The target is shikimate kinase from Corynebacterium glutamicum.

Target sequence: MLLPIVVLVGLPGAGKSTIGRRLARALNTELVDSDELIERATGKACGAVFSELGEPAFRELEAIHVAEALKSSGVVSLGGGSVLTESTRELLKGQDVVWIDVPVEEGIRRTANERSRPVLQAADPAEHYRNLVKVRTPLYEEVATYRLRTNNRSPQQVVAAVLHHLEID

Starting minibinder sequence: SEREKRRVVAILEDLARVAEERGDPPLVAIVRFFLAQVEAGAPKLEDVLETIRALFARRDEEKGEIFERLARRYLGEQ

Here is the predicted structure of the unmutated complex.
Amino acid sequence: MLLPIVVLVGLPGAGKSTIGRRLARALNTELVDSDELIERATGKACGAVFSELGEPAFRELEAIHVAEALKSSGVVSLGGGSVLTESTRELLKGQDVVWIDVPVEEGIRRTANERSRPVLQAADPAEHYRNLVKVRTPLYEEVATYRLRTNNRSPQQVVAAVLHHLEID
Amino acid sequence: SEREKRRVVAILEDLARVAEERGDPPLVAIVRFFLAQVEAGAPKLEDVLETIRALFARRDEEKGEIFERLARRYLGEQ
């Protein structure tokens, strides 16, 4: 039975892909990114797919690729909204789930030039991001076995913290 | 190949009708999205089929069986 070594969750701007890639390299394993699986299956960036399908259909498509990603034996990185889907939260039970918890202001700054969402933002992108925090934080708390607050840590320091967590547990 | 493309298009058209008949708007949207991508030549046909297979099987046993029957009919997988 194949299970992920670790699953990374967190909001846009958390750096999950960079951290995931470094983790996979350090562990001599693969990185499987659910957003990349969607992009390969559709031939389009996730933002475009979301805009064309609308959220309900996108979450259904996303759930398929998340389930696919969770069958790997490597490092898995999940799209930030994937935890909105109940079946995904059920699949995460019993997994080692690390929530890469970026400070709100840092997340706002990192996503200010976001190109994954071609739809015009709501009147205030920072307000939109804060709403994502409010809605999704309880869901990340539900699924995570380890909450890693990134604060002023470099990506290298975040990777080291995850590796330390995996070796102790 | 252009022949494989036509066969996949036919499968997706039939599956869209099934999803419409079953009153499943998100599934209709996904099938029609992939139909457009296949006609434009975007993704690998086998990846499209695997995604759609998973979506229909996840819905229920009947929809999964409908997919497999259509795939067998149009692709000759027997």
């Amino acid at each position: 039975m194949l299970l992920p070594i670790v699953v990374l969750v967190g909001l846009p701007g958390a750096g999950k892909s960079t951290i995931g890639r470094r983790l996979a390299r350090a562990l001599n394993t693969e990185l499987v990114d659910s957003d990349e699986l969607i992009e390969r299956a559709t031939g389009k960036a996730c933002g475009a797919v979301f805009s064309e399908l609308g959220e309900p259909a996108f979450r259904e498509l996303e759930a398929i690729h998340v389930a696919e990603a969770l069958k790997s034996s490597g490092v898995v990185s999940l799209g930030g909204g994937s935890v909105l889907t109940e079946s995904t939260r059920e699949l995460l039970k019993g997994q080692d789930v690390v929530w890469i918890d970026v400070p709100v202001e840092e997340g706002i700054r990192r996503t200010a030039n976001e190109r994954s969402r071609p739809v015009l933002q709501a009147a205030d992108p920072a307000e939109h991001y804060r709403n994502l925090v409010k809605v999704r934080t309880p869901l990340y708390e539900e699924v995570a076995t380890y909450r890693l607050r990134t604060n002023n840590r470099s990506p290298q320091q975040v990777v080291a913290a995850v590796l330390h967590h995996l070796e102790i547990d | 190949s252009e022949r494989e493309k036509r066969r996949v298009v036919a499968i997706l058209e039939d599956l869209a009708r099934v999803a419409e008949e079953r009153g499943d708007p998100p599934l209709v949207a996904i099938v029609r999205f992939f139909l457009a991508q296949v006609e434009a030549g975007a993704p690998k046909l086998e990846d499209v089929l695997e995604t759609i297979r998973a979506l229909f099987a996840r819905r229920d046993e009947e929809k999964g069986e409908i997919f497999e029957r259509l795939a067998r009919r149009y692709l000759g997988e027997q």

All structures and binding effects here are computed predictions, not experimental findings.

## Variant 1

Problem: Binder Pro26, in helix 2, rests against target Ala57. Would one anticipate weaker binding than the starting design, our first reference, after changing proline 26 to asparagine?

Solution: No, better binding is predicted, and this variant becomes the reference. Asn26 keeps the Ala57 contact, reaches target Pro56 and hydrogen-bonds to target Glu60. Its amide supplies a donor that proline lacks, which probably outweighs binder Asp24 now lying near the like-charged Glu60.

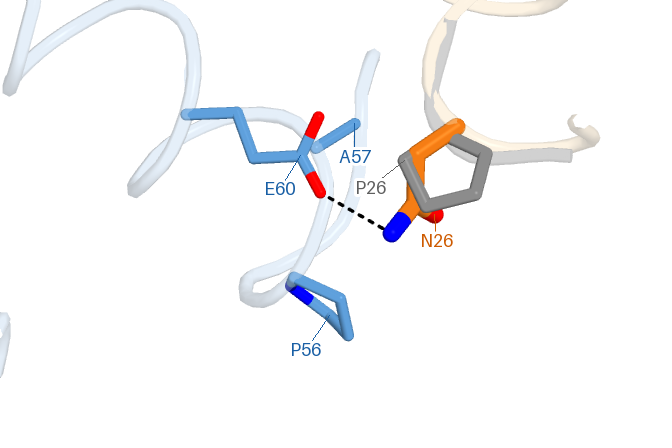
Proline 26 to asparagine beside target Pro56, Ala57 and Glu60, with the old side chain gray, the new one orange and target residues blue. Here and below, any dashes link polar atoms that lie close in one sampled model; the text goes by what most predictions agree on, which may be fewer bonds.

## Variant 2

Problem: Binder Ala29 grazes target Leu53 and Ala57, while binder Arg59 forms a salt bridge with target Glu60. Does changing alanine 29 to phenylalanine and arginine 59 to leucine make a stronger or weaker binder?

Solution: A weaker one, by prediction. Phe29 meets Ala57, but Leu59 has no stable target contact. The lost salt bridge is a plausible cause, though neither substitution is tested alone.

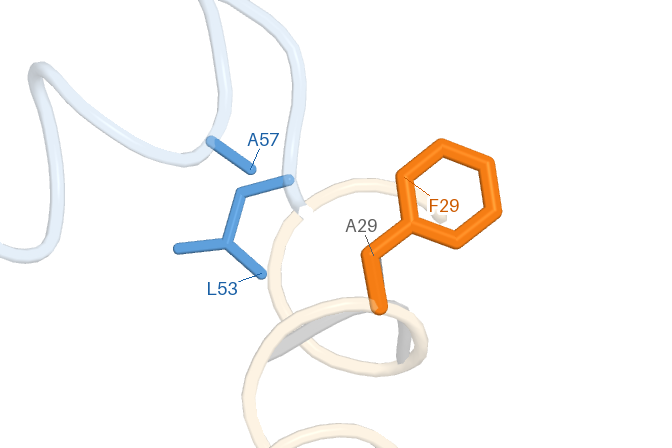
Alanine 29 to phenylalanine, with target Leu53 and Ala57.

## Variant 3

Problem: Binder Ile30 lies against target Leu53 and Ala57. Imagine changing only isoleucine 30 to glutamate. How would affinity compare?

Solution: Predicted affinity is far lower than the reference's. Glu30 retains Ala57 but brings negative charge close to target Glu60, probably causing repulsion where a nonpolar side chain fitted.

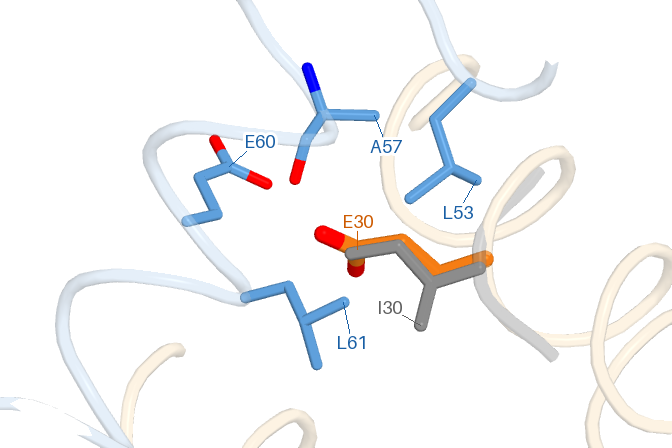
Isoleucine 30 to glutamate, with target Leu53, Ala57 and Glu60.

## Variant 4

Problem: Binder Phe34 touches target Thr42 and Leu61, and binder Ala54 touches target Ile64. Is binding better after changing phenylalanine 34 to tryptophan and alanine 54 to isoleucine?

Solution: No, it is predicted to be much worse. Trp34 trades Leu61 for target Ala41, Ile54 stays on Ile64, and binder Asn26 and Ile30 lose some packing. Extra bulk at either site may displace the helices.

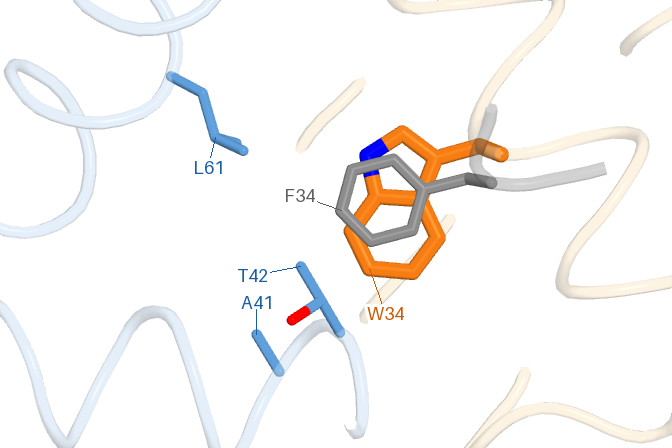
Phenylalanine 34 to tryptophan, with target Ala41, Thr42 and Leu61.

## Variant 5

Problem: Binder Asn26 contacts target Pro56, Ala57 and Glu60, while binder Ala29 brushes target Leu53 and Ala57. Is changing asparagine 26 to phenylalanine and alanine 29 to glutamate an upgrade or a downgrade?

Solution: A large predicted downgrade. Phe26 keeps only Pro56, and Glu29 leans on Leu53. Losing the hydrogen bond to Glu60 may contribute, but the two effects cannot be separated.

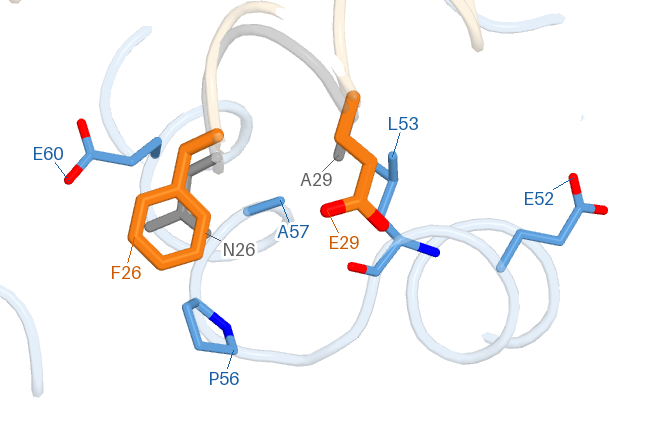
Asparagine 26 to phenylalanine and alanine 29 to glutamate, with target Leu53, Pro56, Ala57 and Glu60.

## Variant 6

Problem: Binder Leu55, in helix 3, sits against target Leu61 and Ile64. State whether leucine 55 to aspartate is favourable or unfavourable for binding.

Solution: Unfavourable, as modelled. Asp55 only skims those residues and target Glu60, while binder Ile30 shifts from target Leu53 to Leu61. A short, charged side chain likely covers this hydrophobic patch poorly.

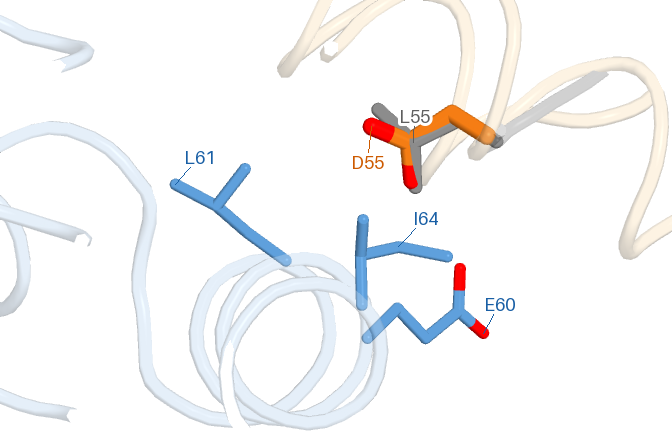
Leucine 55 to aspartate, with target Glu60, Leu61 and Ile64.

## Variant 7

Problem: Binder Phe34 spans target Thr42 and Leu61. Would one anticipate weaker binding from phenylalanine 34 to leucine?

Solution: No, comparable binding is predicted, and the reference keeps Phe34. Leu34 holds only Thr42, but binder Ile30 picks up Leu61, perhaps compensating. The aromatic ring seems dispensable here.

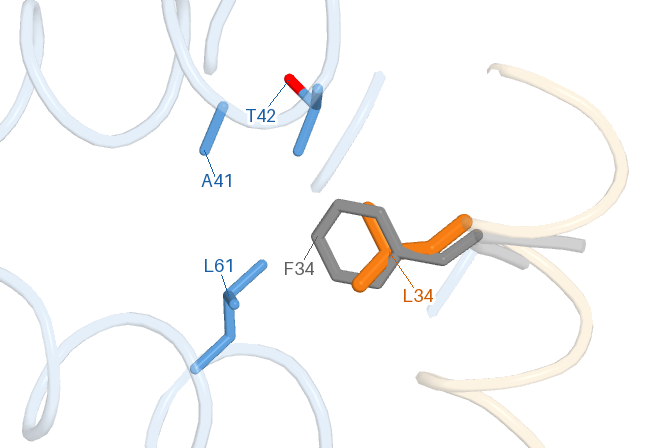
Phenylalanine 34 to leucine, with target Ala41, Thr42 and Leu61.

## Variant 8

Problem: Binder Asn26 hydrogen-bonds to target Glu60, and binder Phe34 contacts target Thr42 and Leu61. With asparagine 26 to glutamine and phenylalanine 34 to proline, is the binder stronger or weaker?

Solution: Far weaker in the prediction, which yields no reliable bound arrangement to read contacts from. Proline lacks a backbone hydrogen-bond donor and may disrupt the middle of helix 2, although glutamine could also contribute.

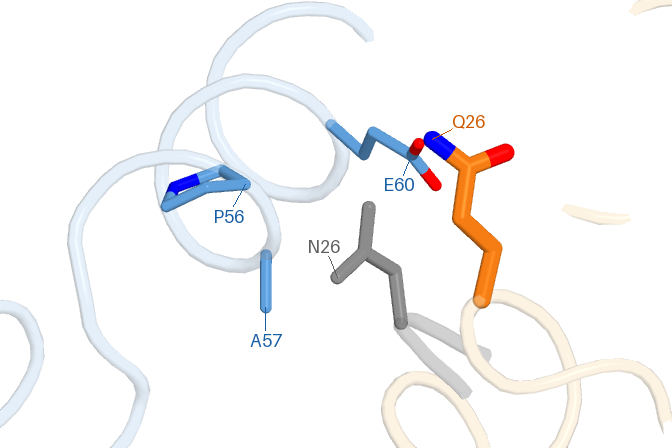
Asparagine 26 to glutamine, laid onto the reference's pose, with target Pro56, Ala57 and Glu60.

## Variant 9

Problem: Binder Ala29 lightly contacts target Leu53 and Ala57. If the only substitution is alanine 29 to aspartate, how does affinity compare?

Solution: Predicted affinity is roughly unchanged, so the reference stands. Asp29 makes the same glancing contacts, suggesting an edge position where charge can remain in water.

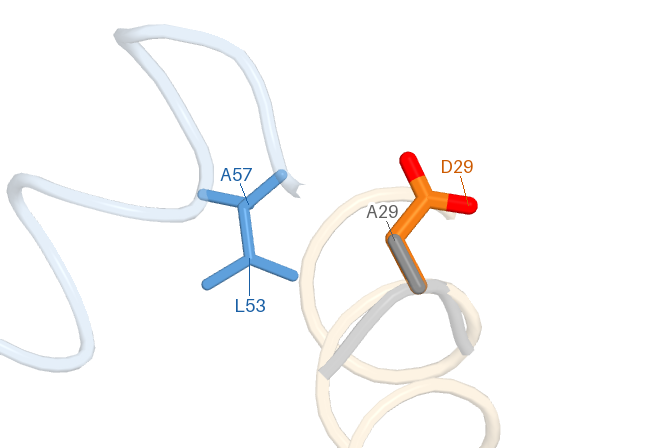
Alanine 29 to aspartate, with target Leu53 and Ala57.

## Variant 10

Problem: Binder Phe33 nestles among target Thr42, Lys44, Val49, Glu52 and Leu53. Is binding better after phenylalanine 33 to glutamate, or not?

Solution: Not better; computed binding is far worse. Glu33 keeps Leu53 and forms a salt bridge with Lys44, but sits near the negative Glu52. The ion pair apparently cannot replace the ring's broad packing.

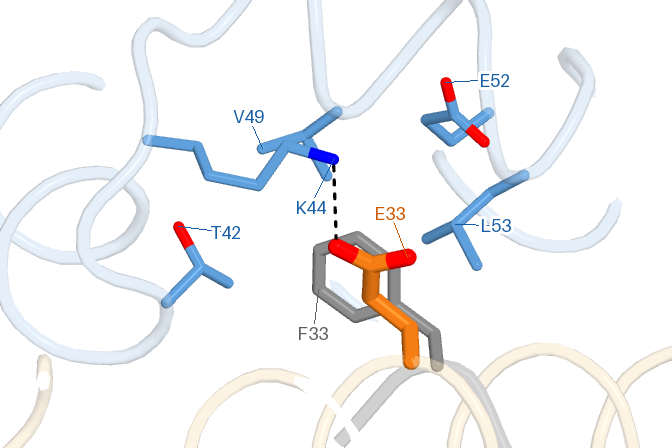
Phenylalanine 33 to glutamate, with target Thr42, Lys44, Val49, Glu52 and Leu53.

## Variant 11

Problem: Binder Pro43, in a loop, touches target Thr42, and binder Ala54 touches target Ile64. Is proline 43 to arginine with alanine 54 to valine an upgrade or a downgrade?

Solution: A predicted downgrade. Both contacts persist, and Arg43 adds hydrogen bonds to the backbone of target Arg40 and Ala41, while binder Thr51 leaves target His65. These contacts do not clearly explain the decline or single out either substitution.

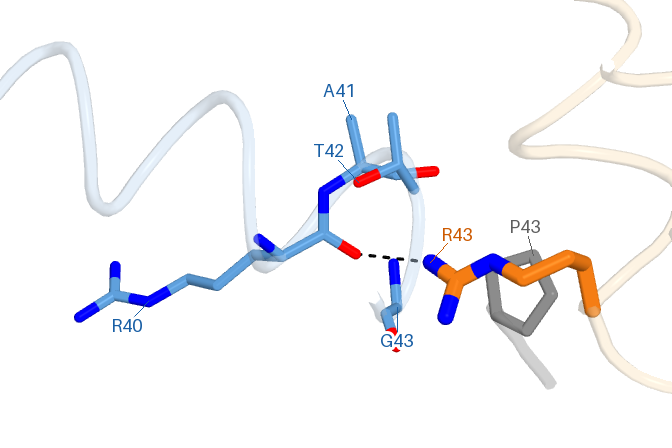
Proline 43 to arginine, with target Arg40, Ala41 and Thr42.

## Variant 12

Problem: Binder Ile30 contacts target Leu53 and Ala57. Binder Arg58 lies along target Ile64 and hydrogen-bonds to target Ser87. State whether isoleucine 30 to serine with arginine 58 to serine is favourable or unfavourable.

Solution: Unfavourable for predicted binding. Both serines scarcely reach the former packing partners, and the Ser87 bond disappears. Either shortened side chain could account for the loss.

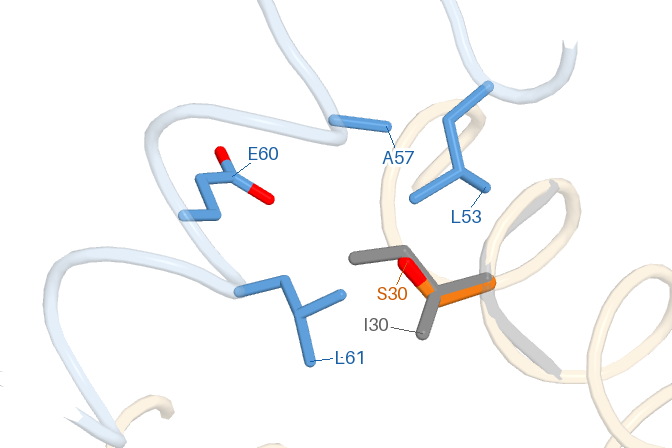
Isoleucine 30 to serine, with target Leu53 and Ala57.

## Variant 13

Problem: Binder Ile30 sits on target Leu53 and Ala57. Would one anticipate weaker binding after isoleucine 30 to tyrosine?

Solution: Yes, much weaker binding is predicted. Tyr30 keeps both contacts and hydrogen-bonds to target Glu60 and the Ala57 backbone, but binder Asn26 loses its hold on Glu60. The larger ring seems to displace a more useful interaction.

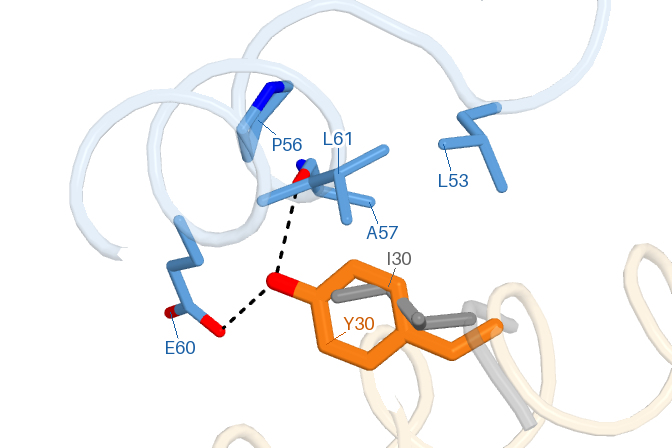
Isoleucine 30 to tyrosine, with target Leu53, Ala57 and Glu60.

## Variant 14

Problem: Binder Ala29 grazes target Leu53 and Ala57, while binder Ala42, in a loop, has no lasting target contact. Does alanine 29 to isoleucine with alanine 42 to lysine give a stronger or weaker binder?

Solution: A stronger one, as modelled, and both substitutions enter the reference alongside Asn26. Ile29 settles against Leu53 and Ala57 as binder Ile30 gives up Leu53, and Lys42 brushes target Thr42 and Gly43. Added packing or the new charge may help, but neither substitution is isolated.

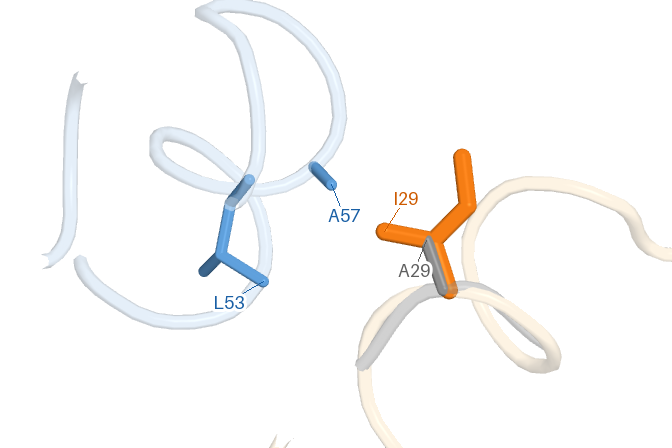
Alanine 29 to isoleucine, with target Leu53 and Ala57.

## Variant 15

Problem: Binder Ile29 now covers target Leu53 and Ala57. Imagine changing only isoleucine 29 to lysine. How would affinity compare?

Solution: Comparable affinity is expected, and the reference keeps Ile29. Lys29 retains Ala57, binder Ile30 regains Leu53, and binder Gln37 hydrogen-bonds to the backbone of target Thr42. These adjustments may offset any lost packing.

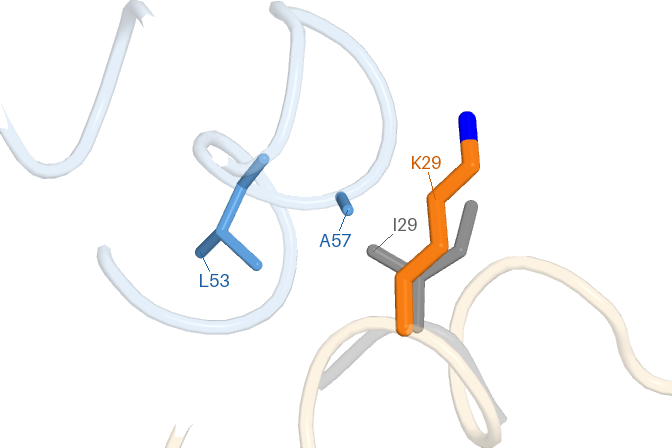
Isoleucine 29 to lysine, with target Leu53 and Ala57.

## Variant 16

Problem: In this reference, binder Leu55 rests on target Ile64. Is binding better after leucine 55 to asparagine?

Solution: No, it is predicted to be far worse, and the binder cannot be placed with confidence. Together with the aspartate result, this suggests that position 55 needs a hydrophobic side chain, whether for the interface or the binder's own fold.

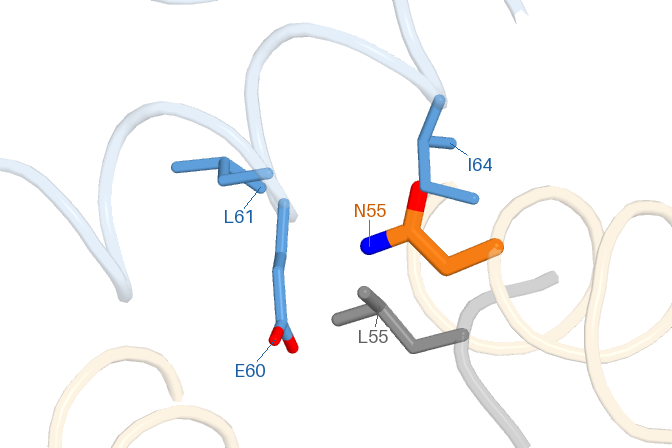
Leucine 55 to asparagine, laid onto the reference's pose, with target Glu60, Leu61 and Ile64.

## Variant 17

Problem: Binder Phe33 contacts target Thr42, Lys44, Val49, Glu52 and Leu53, and binder Gln37 also touches Lys44. Is phenylalanine 33 to serine with glutamine 37 to glutamate an upgrade or a downgrade?

Solution: A steep predicted downgrade. Ser33 only hydrogen-bonds to Glu52, while Glu37 forms a salt bridge with Lys44 but approaches the like-charged Glu52. Losing the ring probably matters, as in variant 10, though Glu37 may share responsibility.

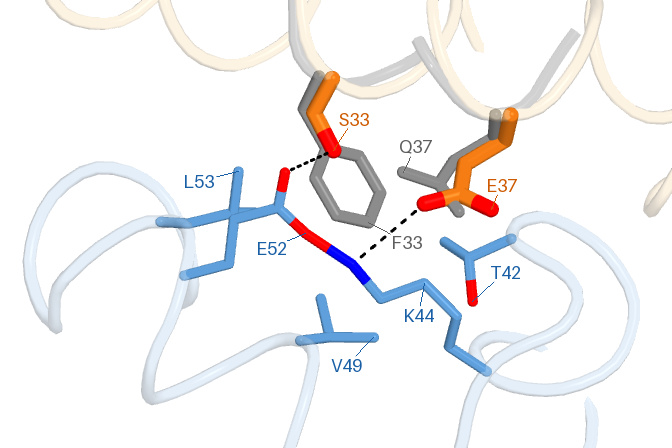
Phenylalanine 33 to serine and glutamine 37 to glutamate, with target Lys44, Val49, Glu52 and Leu53.

## What the predictions favour

The best design overall is variant 14, predicted to bind better than the start through a confidently modelled interface. It carries proline 26 to asparagine, alanine 29 to isoleucine and alanine 42 to lysine.

Final sequence: SEREKRRVVAILEDLARVAEERGDPNLVIIVRFFLAQVEAGKPKLEDVLETIRALFARRDEEKGEIFERLARRYLGEQ

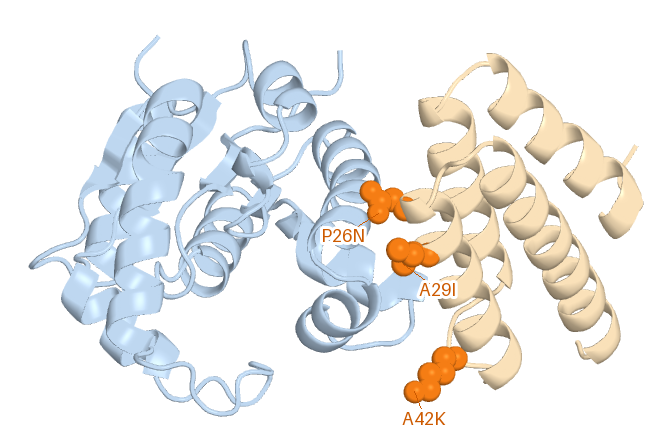
The final complex, with the target pale blue, the binder pale orange and side chains that differ from the start as orange spheres.

The predictions favour a hydrophobic centre on binder helices 2 and 3. This means a broad ring at 33 against target Val49, Leu53 and their neighbours, a medium-sized nonpolar residue at 30 against target Ala57, and leucine at 55 against target Ile64. Binder position 34 accepts phenylalanine or leucine, while 29 tolerates either charge.

Around that centre, they favour binder Asn26 as a hydrogen-bond donor to target Glu60. Binder Arg58 and Arg59, which reach target Ser87 and Glu60 respectively, also look worth keeping, though the evidence comes only from paired substitutions.

They argue against polar or acidic replacements at binder positions 30, 33 and 55, against tyrosine at 30 and, less certainly, against proline at 34 or extra bulk at 34 and 54. A new hydrogen bond or salt bridge is unlikely to help if it costs central packing or displaces Asn26.